# Mutations in a minibinder against thiopurine S-methyltransferase

The target was thiopurine S-methyltransferase from Gammaproteobacteria.

Target sequence: MDAQFWHDRWLANQIGFHQSDVNNYLQQYSAQWQLEKGQVIFVPLCGKSLDMLWLLDQGYRVIGIELSAIAVESFFVENKLIPTIRHEGHFTRWMLDELEIWCGDFFDLDPELLPTVHAVYDRAALIALPPEMRPRYQQHLARFLTQGAKELLITLDYPQSLISGPPFAVAEKEVLTLCETQFTVESLSRIELACDNGKFRQAGVQQWTEQVFLLTRL

Starting binder sequence: YRRYNVTEAEVRAEVSRLEGIVSEVEESGILTEKQLDQLLGPILHFKVILKVMDLSQDTIDRIRTLIERFMKQLVANGLEEHLKHFAN

All structures and binding outcomes described here were predicted by a model, and none was measured in the laboratory.

## 1. V52W/H85S

The double mutant V52W/H85S was strongly disfavored by the calculation. V52, on the binder's second helix, had nestled against target V77, K80 and I82, whereas H85, on the fourth helix, only grazed target T92. The mutant could not be placed reliably on the target. Tryptophan may have been too large for the valine's site, although the two mutations were not tested separately.

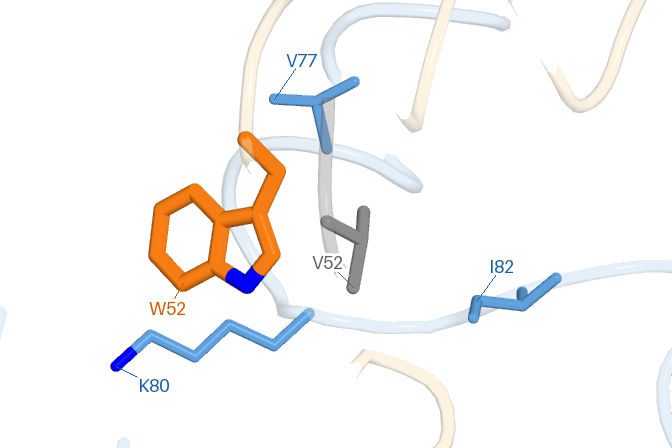
V52W beside target V77, K80 and I82, with the old side chain in gray, the new one in orange and the target's residues in blue. Here and below, any dashes link polar atoms that lie close in one sampled model; the text goes by what most predictions agree on, which may be fewer bonds.

## 2. R3Y

R3Y was predicted to weaken binding relative to the starting design. In the binder's N-terminal loop, R3 had rested on target M1 and F5 and formed a backbone hydrogen bond with target R9. The tyrosine mutant gave no dependable binding geometry, so the loss could not be traced to a particular contact.

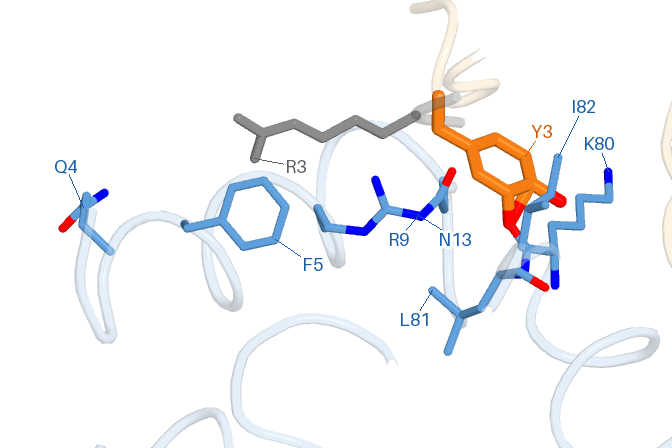
R3Y among target residues including F5, R9 and I82.

## 3. R3L/D37L

A large predicted loss followed from R3L/D37L. Besides altering the loop residue that met target M1, F5 and R9, this mutant removed a helix 2 carboxylate that had hydrogen-bonded to target H87. A leucine side chain cannot form that bond, but the modelled complex was too uncertain to show which mutation mattered more. The starting design was retained.

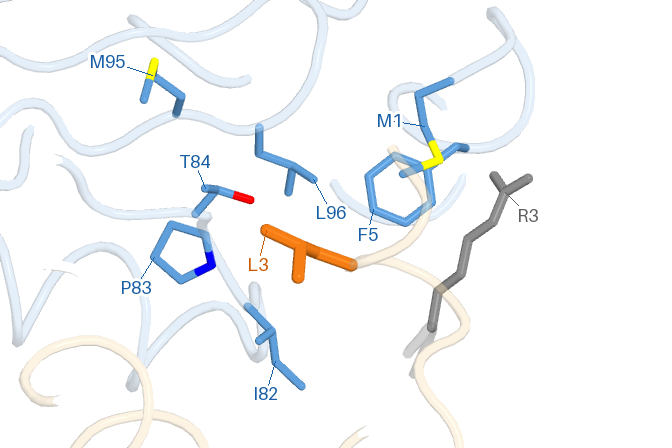
R3L, laid onto the earlier design's pose, near target M1, F5, I82 and L96.

## 4. Y1L/Y4R

Y1L/Y4R was strongly favored by the calculation and became the best design so far. Both positions lay in the binder's N-terminal loop. Y1 had brushed target D8, R9 and A12, while L1 made a glancing contact with target D97. Y4 had leaned on target I82, whereas R4 lay near the like charge of target R9. These contacts did not explain the gain.

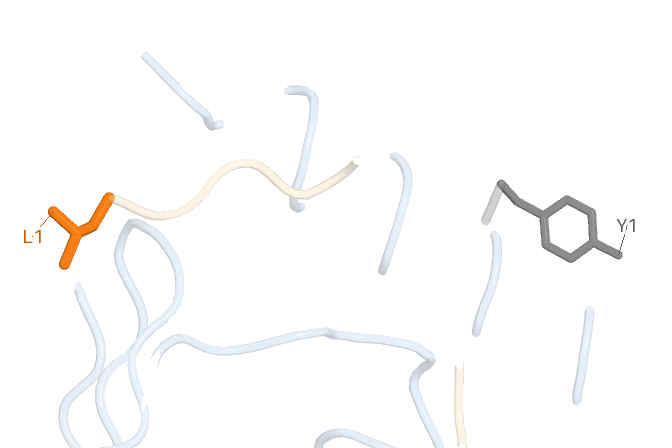
Y1L, with the old binder laid onto the new pose and no target residue close enough to be drawn.

## 5. R4Y

The reversion R4Y, with L1 kept, was computed to be unfavorable. It removed the positive charge near target R9, but the tyrosine settled on target L96 instead of I82. Binder H45 also lost its hydrogen bond to the backbone of target P83 and came to rest against I82. That lost bond may have contributed to the result, and R4 stayed.

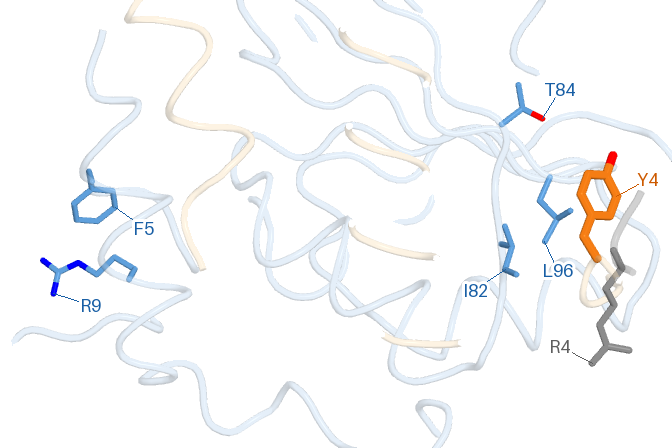
R4Y with target F5, R9, I82, T84 and L96.

## 6. R4N

R4N left predicted binding essentially unchanged. The neutral amide avoided the like-charge pairing with target R9 and hydrogen-bonded to the backbone of target I82. Arginine was therefore apparently not essential, yet the seemingly better-matched contact brought no net advantage. Y1L/Y4R remained the best design so far.

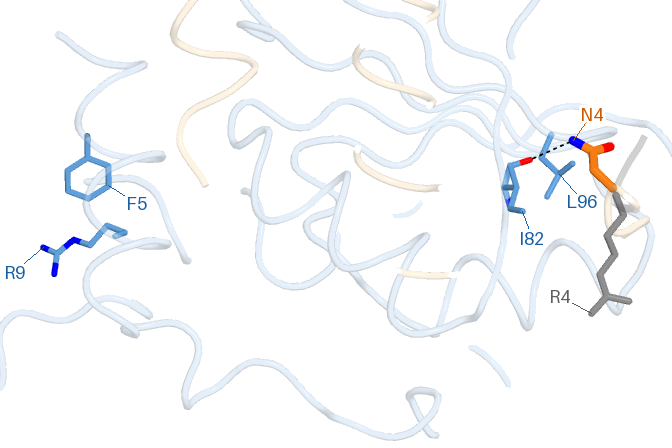
R4N alongside target F5, R9, I82 and L96.

## 7. K84V

K84V yielded a predicted gain and was carried forward. On binder helix 4, the lysine had only skimmed target A69 and H90, and the valine kept just a light touch on A69. The new packing arose elsewhere, between binder V48 and target V77 and between binder H85 and target A69. The shorter, uncharged side chain may have let both helices settle more closely.

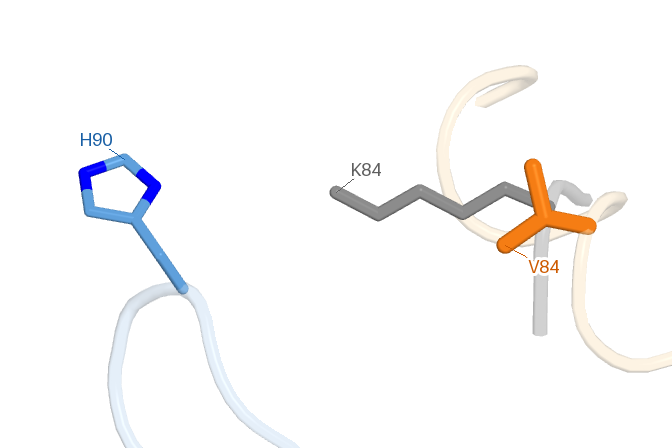
K84V near target H90.

## 8. H82L

H82L was inferior by the score to the best design so far. The histidine, on binder helix 4, had lain against target H87, while leucine found no lasting partner. Binder H85 also lost its packing on target T92, and binder N88 its hydrogen bond to target E73. The imidazole ring may thus have helped to position the binder's C-terminal end.

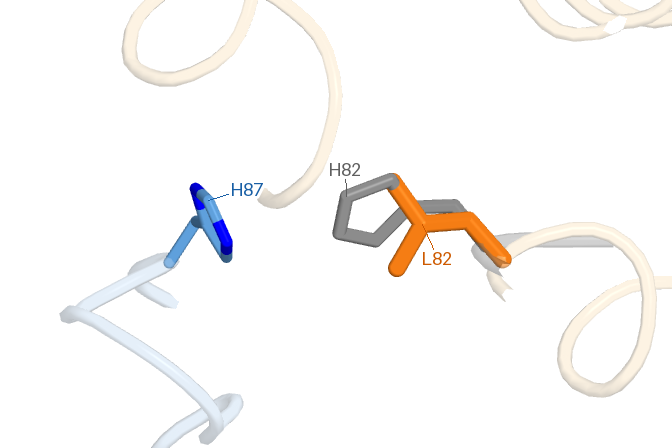
H82L next to target H87.

## 9. K51F

The calculation heavily disfavored K51F. The lysine on binder helix 2 had played two parts, forming a salt bridge with target E73 and packing against target V77. Phenylalanine preserved only the packing, and the contacts of binder V52 with V77 and binder N88 with E73 disappeared as well. This site appeared to need a positive charge in addition to a hydrocarbon surface.

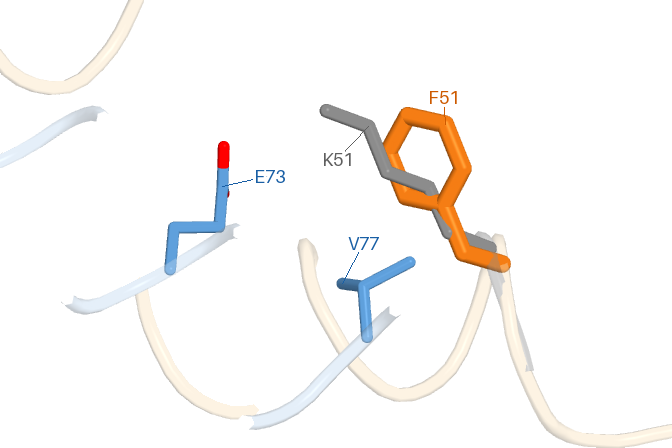
K51F with target E73 and V77.

## 10. R2K/V52Q

R2K/V52Q was predicted to weaken binding greatly. In the binder's loop, R2 had formed salt bridges with target D2 and D97, which lysine did not sustain despite its equal charge. Q52 still met target V77 and K80 and added a hydrogen bond to the backbone of target L81, but it no longer packed against I82. Binder V48 parted from target V77 and P83, and binder N88 from target E73. The missing guanidinium group, the polar amide in a largely nonpolar patch, or both could have been responsible.

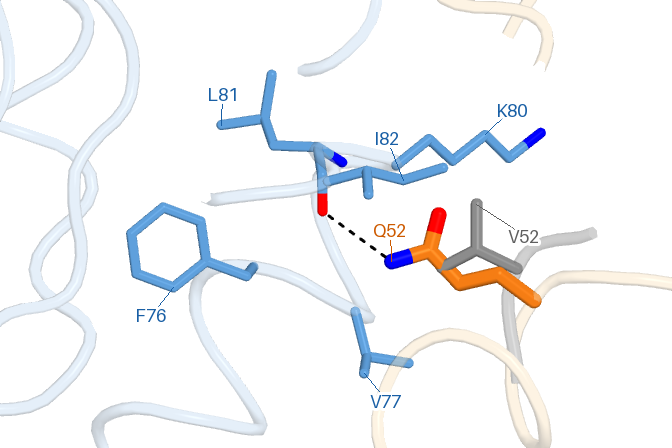
V52Q amid target F76, V77, K80, L81 and I82.

## 11. H82S/N88D

H82S/N88D produced a predicted loss. Binder H82 had contacted target H87, and the terminal N88 had hydrogen-bonded to target E73, but neither replacement held a stable contact. Packing of binder V48 on target V77 and of binder H85 on target A69 also lapsed. Serine was plausibly too short to reach H87, and aspartate would be expected to repel E73, though their separate costs were unknown.

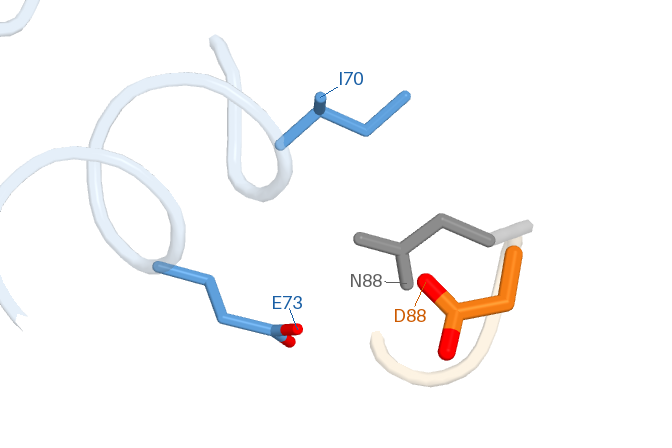
N88D near target I70 and E73.

## 12. R4Y/I49V

R4Y/I49V was computed to be favorable and became the best design so far, joining L1 and V84. In the parent's model, binder R4 had no persistent partner and I49, on helix 2, scarcely reached target I82. In the mutant, binder Y4, V48 and V49 all closed around I82, and binder K47 packed against target E73. In exchange, binder L44 left target T92 and V48 left target V77.

Better burial of I82 was a plausible source of the gain. Since R4Y alone had been unfavorable in mutant 5, the tyrosine's value seemed to depend on its surroundings, which now differed at both 49 and 84.

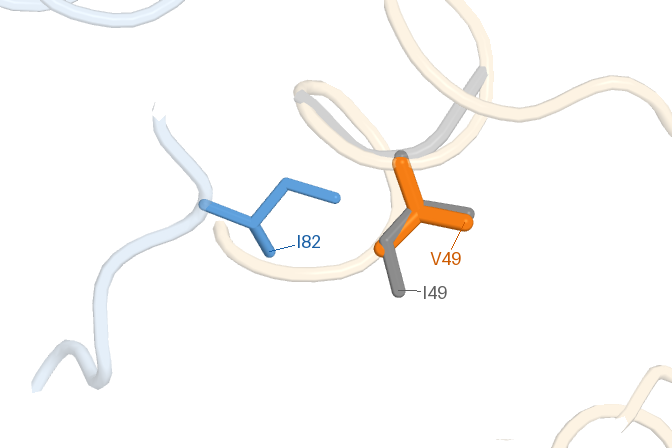
I49V beside target I82.

## 13. R3Y/H45N

R3Y/H45N was far inferior by the score. Binder R3 had by now no regular target contact, whereas Y3 lay against target R9 and I82. On helix 2, N45 kept the histidine's hydrogen bond to the backbone of target P83 and added packing on target P83 and I85. Binder V48 and M53 gained contacts with target V77 and I82, respectively, while binder L40 lost target T92 and binder H85 lost target A69. These exchanges did not readily account for so large a loss, a reminder that added contacts need not improve a design.

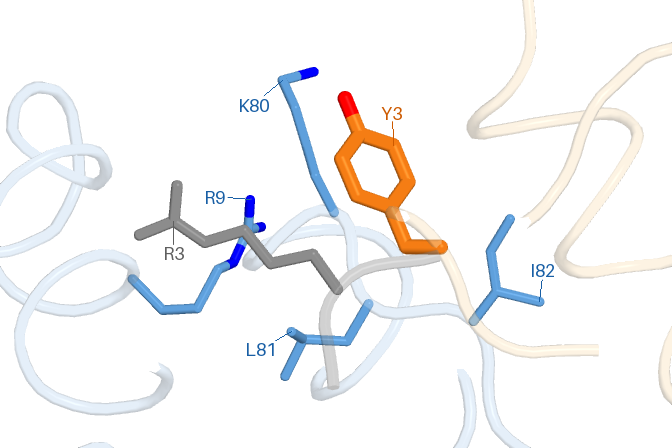
R3Y, with the old binder laid onto the new pose, near target R9, K80, L81 and I82.

## 14. Y4N/V48Y

Y4N/V48Y was computed to be highly unfavorable. Binder Y4 had covered target I82, and V48 had fitted among target I82, P83 and W94. No trustworthy arrangement of the mutant complex emerged. Crowding by tyrosine at the valine's site was a reasonable suspicion, but the loss of the ring at position 4 could also have contributed.

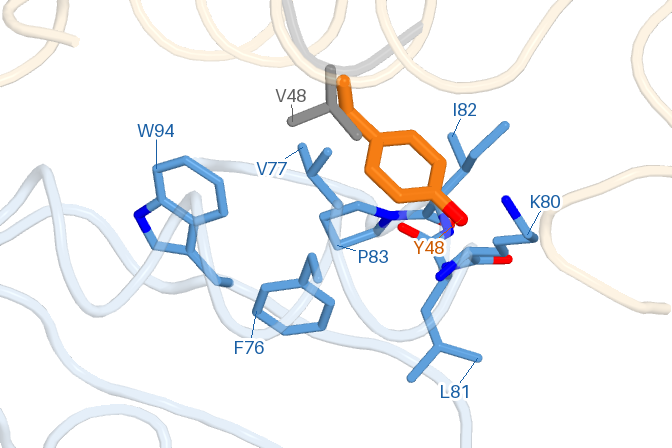
V48Y, laid onto the earlier design's pose, among target residues including V77, I82, P83 and W94.

## 15. Y4F

Y4F brought a large predicted loss. Although it lacked only the hydroxyl group, the binder's ring moved from target I82 to target F5. Binder V48 and V49 also lost their hold on I82, which binder M53 now contacted, and binder K47 no longer packed against target E73. The hydroxyl may have helped to orient the loop, although no hydrogen bond was identified to support this.

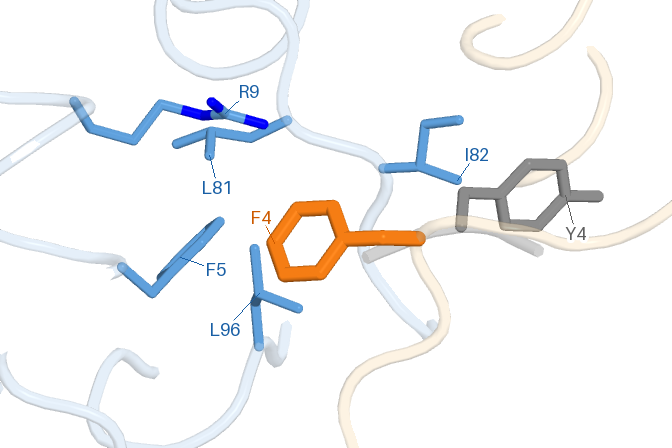
Y4F with target F5, R9, L81, I82 and L96.

## 16. Y4V

Y4V was disfavored by the calculation. The small valine made only marginal contact with target I82, where tyrosine had packed, while binder V48 regained target V77. The penalty was milder than for phenylalanine, perhaps because the helix 2 contacts around I82 survived. Y4 was kept.

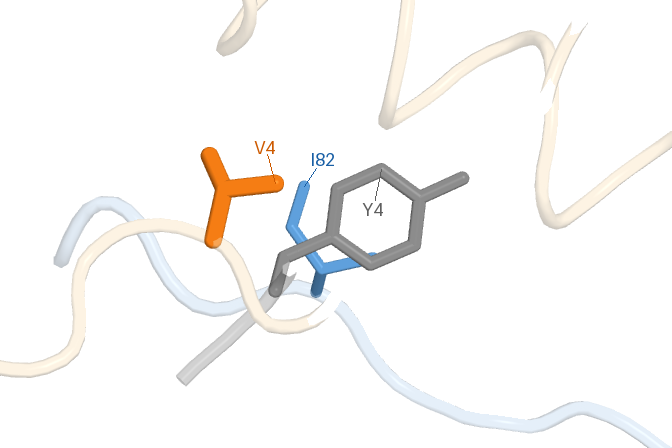
Y4V next to target I82.

## The final design and what the target wants

The best design overall was mutant 12, which was predicted to bind far more strongly than the starting design. It carried Y1L/I49V/K84V, position 4 having returned to tyrosine.

Final binder sequence: LRRYNVTEAEVRAEVSRLEGIVSEVEESGILTEKQLDQLLGPILHFKVVLKVMDLSQDTIDRIRTLIERFMKQLVANGLEEHLVHFAN

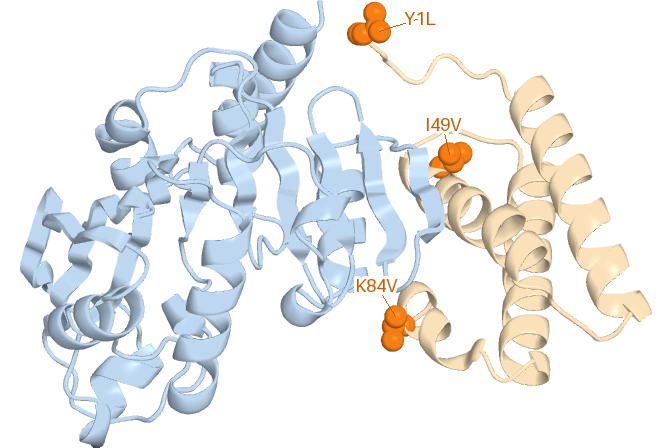
The whole final complex, with the target in pale blue, the binder in pale orange and the side chains that differ from the start as orange spheres.

In the confidently modelled final complex, binder helix 2 carried most of the interface. The predictions favored compact nonpolar side chains, here valines, at binder 48, 49 and 52, facing the target patch of V77, K80, I82, P83 and W94. Beside that patch they favored a positive charge at binder 51, which joined K47 in pairing with target E73. Binder H45 and D37 supplied hydrogen bonds to the target's P83 backbone and H87, respectively. Binder L36, L40 and L44, which were never varied, covered the target's strand residues I85, H87 and T92.

On binder helix 4, the predictions preferred histidine at 82, against target H87, and valine over lysine at 84, while H85 rested on target A69 and T92. In the N-terminal loop, once V49 and V84 were present, tyrosine at position 4 was preferred to phenylalanine or valine and helped to enclose target I82.

The calculations argued against replacing binder K51 or H82 with a nonpolar residue, and against every mutant that altered R3. Large aromatic residues at 48 or 52, glutamine at 52 and aspartate at 88 also appeared best avoided, although each was tested only alongside a second mutation.